# Reshaping a nanobody against a DUF2249 domain

The target was a DUF2249 domain-containing protein, and the binder was a 124-residue nanobody. All structures and binding outcomes described here were computed, and none was measured.

Target sequence: MSHNCSHPVISEGVYPFDARGVAKRFRHAAIFGALDALHPGETMRFCNDHDPLPLLSQINGHFGASVRIEYVQRNPGEIVIDFKVLT

Starting nanobody: QVQLVESGGGLVQAGGSLRLSCAASGRSLRDYITGWFRQAPGKEREFVAAIDGSRGSTYYADSVKGRFTISRDNAKNTVYLQMNSLKPEDTAVYYCAAITQYSITLSERDFDYWGQGTQVTVSS

The two are predicted to dock like this:
């Protein structure tokens, strides 16, 4: 199973979200709206070209323990993070 | 919409300390992520440190962790960069920059507001 957003694999309950294609104006709202739409057990596989440290702080502050954050890939220019909805 | 003015730069010996200030007008910095970039001669501008004005989260480049501390004073609408244990490689023009607190990265290109820069020179 590929964990790379350039080669997405549709797994049960894992949904890719590629921020590189979303205008800066909308990124925060789109990411949070998509996370709110997921049910427990589902995962957003987030992709970006830069390490999104402010986003991780924002997600932790808003969702707390209900969303688990795990880096899948952390290469320069190619960041992949799973946001798993727990509750 | 927000204006940023840096101060506190100067000449200092290696091992010394300086405190940079970034005073803002027009908007409260509590609604911004505010931080510092620096550019040495012949090099690209690089991220140094930033602070989220509302949450207080801080971010540091690896090259400055443990030596530099970013802080804010929301009452004075000012962000500070305390630079300790300065090295010659810290010599650069330091720029204050700000972006809305909803930005998801600290990429230079995402920062909307910039100060004029203040020179820091660290002599050996």
């Amino acid at each position: 199973m590929s964990h790379n957003c350039s080669h997405p694999v549709i797994s049960e309950g894992v949904y890719p979200f590629d921020a590189r294609g979303v205008a800066k104006r909308f990124r925060h709202a789109a990411i949070f709206g998509a996370l709110d739409a997921l049910h427990p057990g589902e995962t957003m596989r987030f992709c970006n070209d830069h390490d999104p440290l402010p986003l991780l702080s924002q997600i932790n502050g808003h969702f707390g323990a209900s969303v688990r954050i795990e880096y899948v890939q952390r290469n320069p220019g190619e960041i992949v993070i799973d946001f798993k909805v727990l509750t | 919409q927000v204006q940023l003015v840096e101060s506190g730069g100067g000449l200092v010996q290696a091992g010394g300390s300086l405190r940079l200030s970034c005073a803002a007008s027009g908007r409260s910095l509590r609604d911004y992520i505010t931080g510092w970039f620096r550019q040495a001669p012949g090099k690209e501008r690089e991220f140094v440190a930033a602070i989220d004005g509302s949450r207080g989260s801080t971010y540091y480049a690896d090259s400055v962790k443990g030596r530099f501390t970013i802080s804010r004073d929301n009452a004075k609408n000012t962000v500070y960069l305390q630079m300790n244990s300065l090295k010659p490689e810290d010599t650069a023009v330091y720029y204050c920059a700000a972006i809305t607190q909803y930005s998801i990265t600290l990429s230079e290109r995402d920062f909307d507001y910039w100060g004029q820069g203040t020179q820091v020179t660290v002599s050996s």

Numbering runs sequentially along each chain, without an antibody scheme. The target's site included helical residues K24, R27, H28, I31, L53, P54, L55, S57 and Q58, a loop bearing H50 and P52, and strand residue N48. The nanobody met it mainly through CDR3, with help from CDR1 and CDR2.

Each mutant was built on the working design, the best so far, and compared with it. All swaps were in the nanobody.

## S103A + L106Y

In CDR3, S103 made a backbone hydrogen bond to target Q58, and L106 rested on target P54. The mutant underperformed in silico and had no reliable pose. Tyrosine may have been too bulky against the proline, though the alanine could also have contributed.

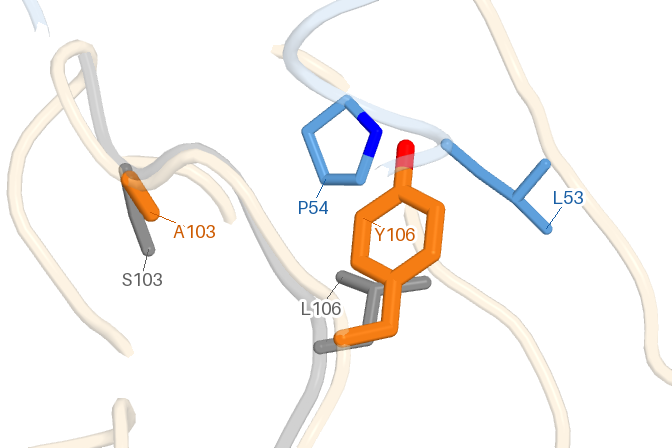
S103A + L106Y near target L53 and P54, with old side chains gray, new ones orange and target residues blue. Here and below, any dashes link polar atoms that lie close in one sampled model; the text counts only contacts that most of the models share.

## T34I + D110E

T34 in CDR1 had no lasting target contact, while D110 in CDR3 lay against target K24 and made a backbone hydrogen bond to it. Predicted binding improved, and this became the working design. E110 kept those contacts and added a salt bridge to target R27, plausibly through its longer reach. I34 stayed off the target, but an indirect contribution remained possible.

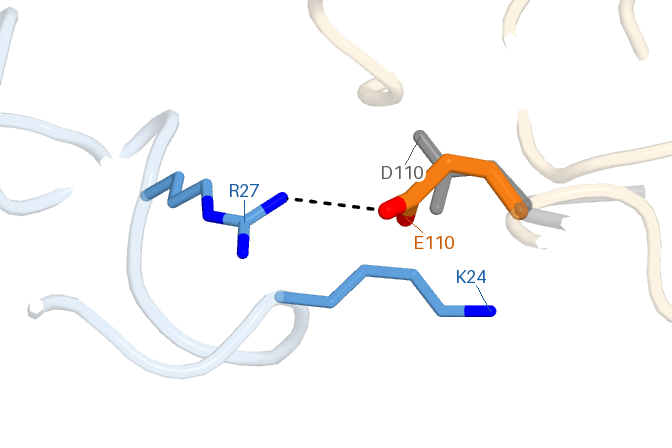
D110E with target K24 and R27.

## S103Q + R109Y

S103 had its backbone bond to target Q58, and R109, also in CDR3, made no consistent contact. This pair was predicted to bind worse. Q103 kept the bond and reached target K24, while Y109 stayed clear, so the contacts did not explain the decline.

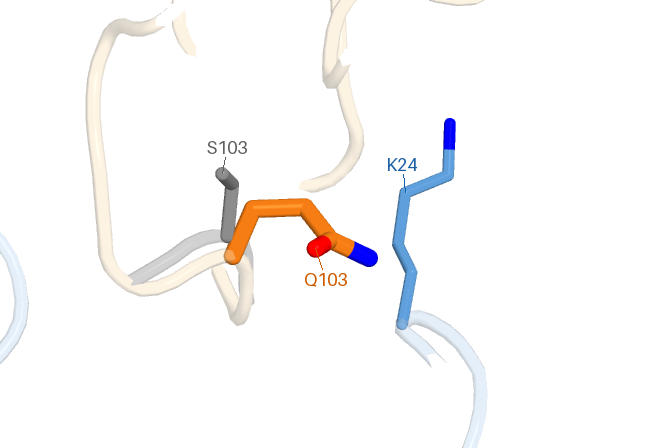
S103Q beside target K24.

## R55I + T105S + S107T

R55 in CDR2 grazed target S57 and Q58. In CDR3, T105 sat against target H50 and P52, and S107 against H50. The mutant was a far poorer predicted binder and could not be placed reliably. Altering both residues facing H50 may have unseated the loop.

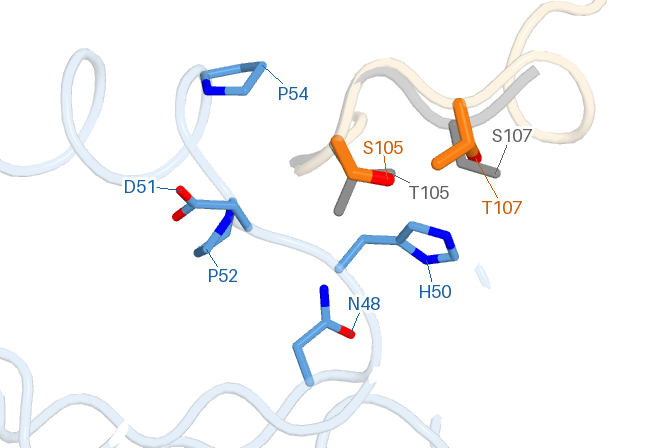
T105S + S107T by target N48, H50, D51, P52 and P54.

## Y102H + E110K

Y102 in CDR3 leaned on target H28, and E110 engaged target K24 and R27. Predicted binding was greatly reduced, with no dependable pose. Lysine would bring positive charge to two basic residues, making repulsion a likely cause, although H102 was not tested separately.

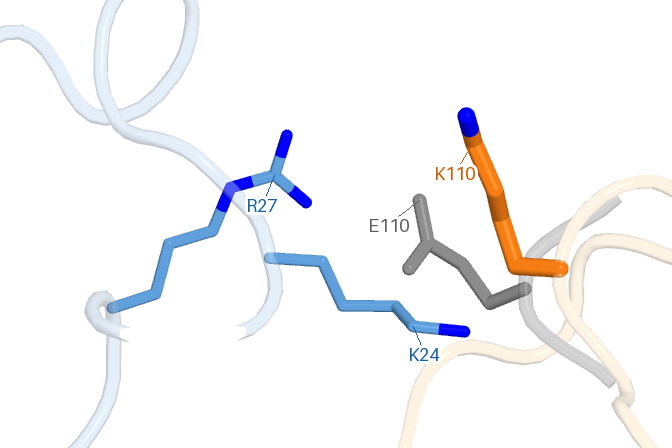
E110K laid onto the earlier design's pose, with target K24 and R27.

## Y102F + I104V + L106N

I104 in CDR3 nestled among target R27, I31 and L55, sharing a backbone-to-backbone hydrogen bond with L55. Y102 and L106 flanked it, on target H28 and P54. Together the swaps were expected to hurt badly, and the pose became uncertain. Shorter valine and polar asparagine probably thinned the hydrophobic contact.

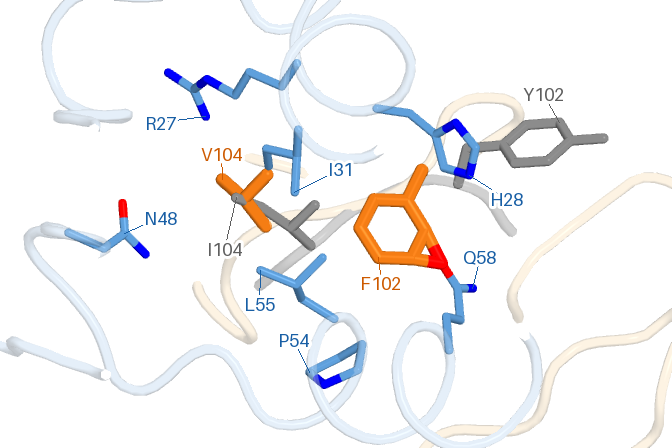
I104V + Y102F among target R27, H28, I31, N48, P54, L55 and Q58.

## T105A + S107T

T105 and S107 both touched target H50, and T105 also met P52. The mutant underperformed severely in silico, without a trustworthy pose. S107T had now appeared in two such mutants, hinting that a branched side chain fitted poorly there.

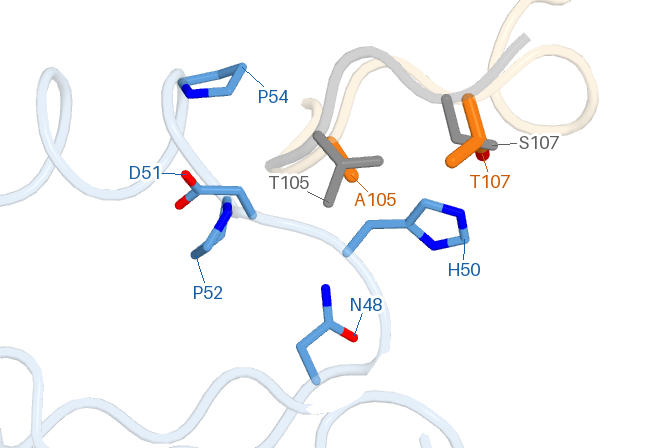
T105A + S107T near target N48, H50, D51, P52 and P54.

## Y102R + S103N + D112Y

Y102 contacted target H28, S103 bonded to target Q58, and D112 in CDR3 formed a salt bridge with target K24. This combination was predicted to bind much worse, and no clear pose emerged. Removing an acid and adding arginine probably suited this basic helix poorly.

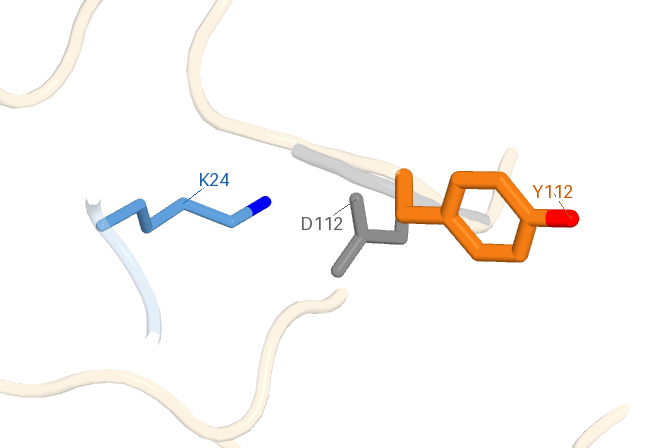
D112Y laid onto the earlier design's pose, beside target K24.

## T105S + S107E + E110D

T105 and S107 lined the target's H50 loop, while E110 bridged to target R27. Predicted binding was essentially unchanged, so the working design stayed. S105 only brushed target P54, E107 kept the H50 contact, and D110 formed a salt bridge with target K24. D112 lost its own bridge, and I104 its backbone bond to target L55. The contacts left unclear what offset those losses.

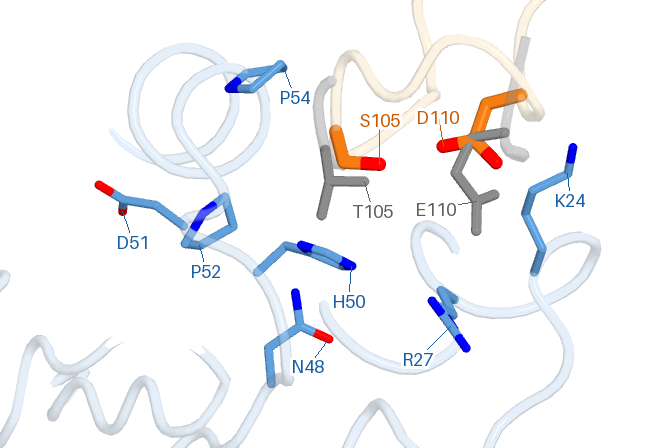
T105S + E110D with target K24, R27, N48, H50, D51, P52 and P54.

## R55Y + R109K

R55 skimmed target S57 and Q58, and R109 had no stable partner. The swaps were expected to hurt. Y55 settled against target Q58 and G61, and K109 grazed target D49 and H50. These added contacts offered no clear reason for the drop.

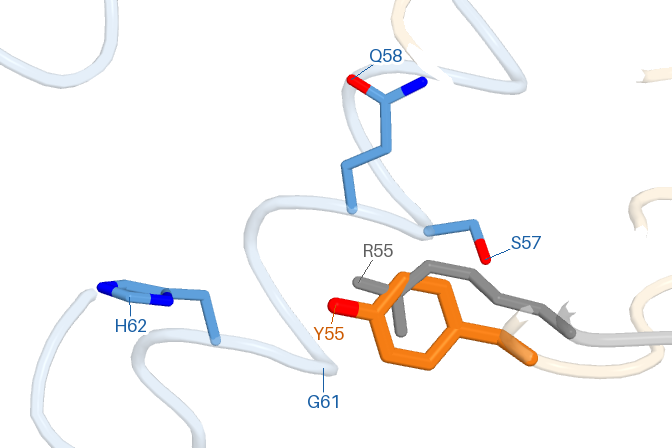
R55Y near target S57, Q58, G61 and H62.

## Y102S + I104L

Y102 covered target H28, and I104 filled the space by target R27, I31 and L55. Predicted binding fell sharply, leaving no credible pose. Losing the ring while reshaping the nearby hydrophobic side chain may have removed too much support.

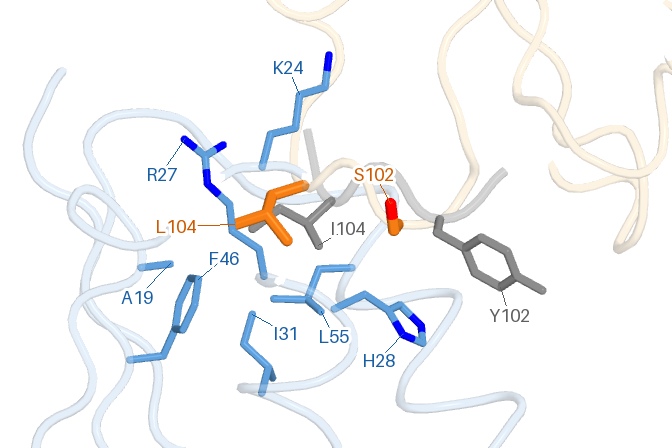
I104L + Y102S among target A19, K24, R27, H28, I31, F46 and L55.

## I104L + T105W

I104 touched target R27, I31 and L55, and T105 touched target H50 and P52. The result was a poorer predicted binder. L104 traded I31 for H28, and W105 spread further, onto target A19, R27 and N48. Meanwhile Y102 left H28, S103 lost its bond to target Q58, and E110 no longer lay against target K24. The new shapes apparently displaced their neighbours.

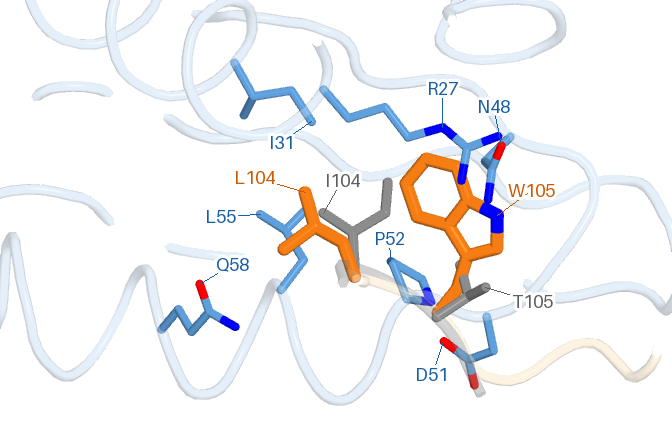
I104L + T105W with target R27, I31, N48, D51, P52, L55 and Q58.

## Y102E + S107A

Y102 rested on target H28 and S107 on target H50. The mutant performed about equally in silico and was not adopted. Both new residues kept those contacts, though E110 eased away from target K24. Neither hydroxyl seemed essential, and glutamate may have suited the basic surroundings.

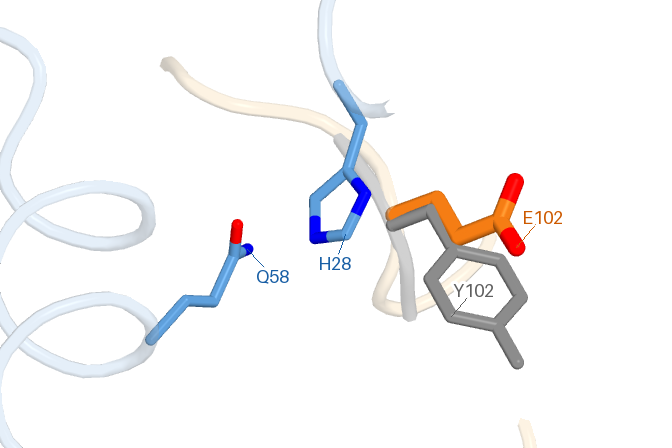
Y102E near target H28 and Q58.

## Y59F + L106I + E110Q

Y59 in CDR2 lay over target L53 and P54, L106 shared P54, and E110 paired with target R27. Despite the similar side chains, this mutant was predicted to bind far worse and lacked a settled pose. Neutral glutamine could not form the salt bridge, and isoleucine's earlier branch may have fitted P54 badly.

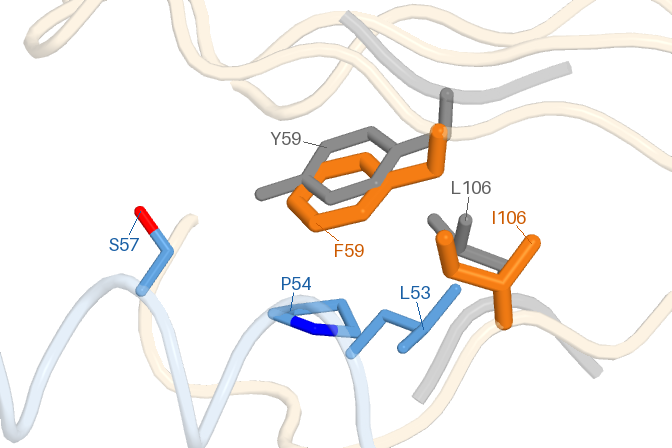
Y59F + L106I by target L53, P54 and S57.

## R30S + S57I + T105Y

R30 in CDR1 had no regular contact, the nanobody's S57 in CDR2 hydrogen-bonded to the target's S57, and T105 touched target H50 and P52. The mutant outperformed the working design in silico and replaced it.

S30 stayed off the target. I57 leaned on target S57, which gained a hydrogen bond from Y59. Y105 additionally reached target R27 and hydrogen-bonded to target N48. I104 lost its backbone bond, and E110 its side-on contact with target K24. The gain could not be assigned to one swap.

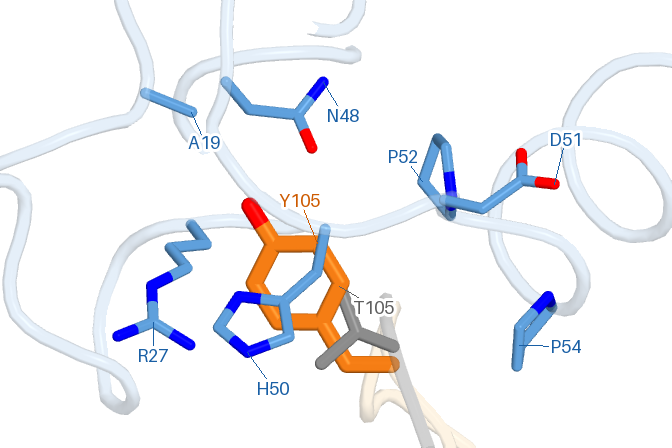
T105Y with target A19, R27, N48, H50, D51, P52 and P54.

## Y105H + L106I

Y105 spanned target R27, N48, H50 and P52, while L106 sat on target P54. Predicted binding was much reduced, and the pose was unreliable. Every mutant that replaced L106 had lost its pose, suggesting that leucine's shape mattered, though it was never changed alone.

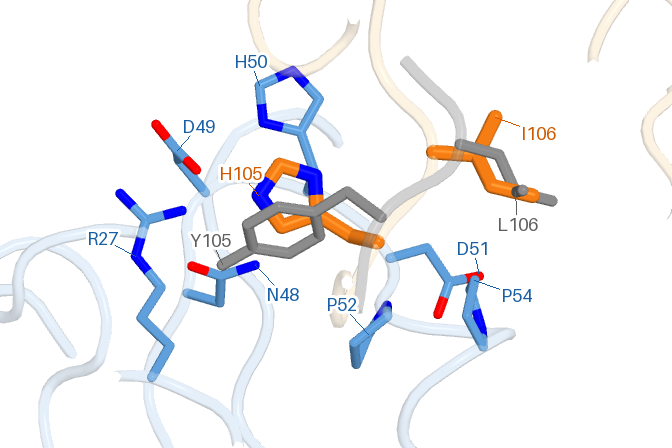
Y105H + L106I near target R27, N48, D49, H50, D51, P52 and P54.

## Y105T + S107A + R109S

Y105 hydrogen-bonded to target N48, S107 touched target H50, and R109 now grazed target D49 and H50. These swaps were expected to help and were carried forward. T105 returned to target H50 and P52, A107 kept H50, and S109 made no lasting contact. I104 regained its backbone bond to target L55, perhaps because the loop sat more comfortably. Evidently the earlier gain need not have depended on tyrosine.

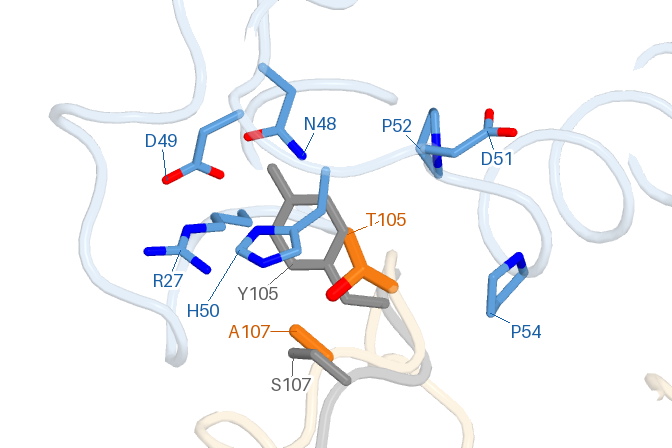
Y105T + S107A near target R27, N48, D49, H50, D51, P52 and P54.

## T100N + S103T

T100 in CDR3 had no persistent contact, and S103 made its backbone bond to target Q58. The mutant was a better predicted binder and became the working design. T103 kept that bond and added contact with target P54, plausibly through its extra methyl group. Y59 lost its bond to target S57. N100 stayed off the target but may have acted indirectly.

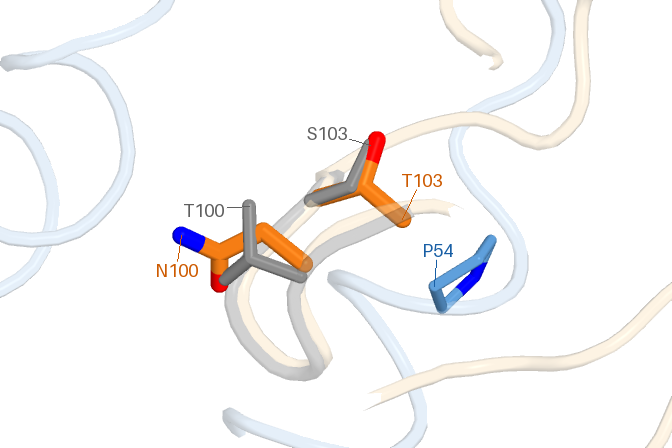
S103T + T100N with target P54.

## The final design

That last mutant was the best overall, predicted to bind far better than the start, with a confidently modelled interface. It carried R30S + T34I + S57I + T100N + S103T + S107A + R109S + D110E.

Final nanobody: QVQLVESGGGLVQAGGSLRLSCAASGRSLSDYIIGWFRQAPGKEREFVAAIDGSRGITYYADSVKGRFTISRDNAKNTVYLQMNSLKPEDTAVYYCAAINQYTITLAESEFDYWGQGTQVTVSS

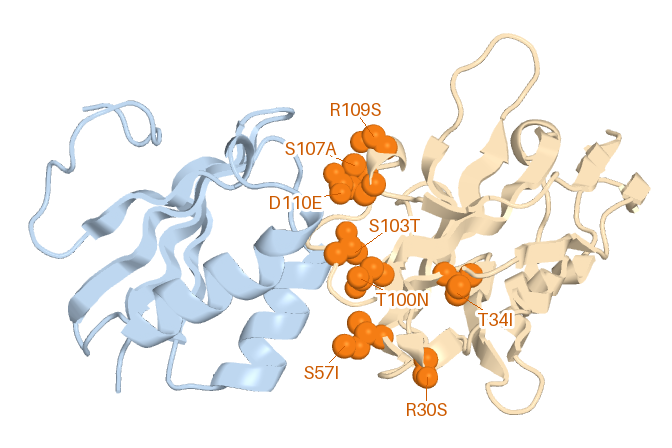
The final complex, with the target pale blue, the nanobody pale orange and side chains that differ from the start as orange spheres.

## What this target wants

The predictions favored a hydrophobic centre: nanobody I104 against target R27, I31 and L55, with I33, Y59, T103 and L106 gathered around target P54. Hydrogen bonds surrounded it, from the backbones of Q101 and T103 to target Q58, from the I104 backbone to target L55, and from R55 to target S57.

At the target's basic helix, they favored acids, with E110 pairing with target R27 and D112 with target K24. Target H28 accepted tyrosine or glutamate at nanobody position 102. Along the target's H50 loop, compact T105 and A107 sufficed, and a larger footprint did not reliably help.

The predictions argued against removing either acid, replacing I104 or L106, or putting threonine at 107. Because swaps always came in groups, these preferences remain inferences about individual positions.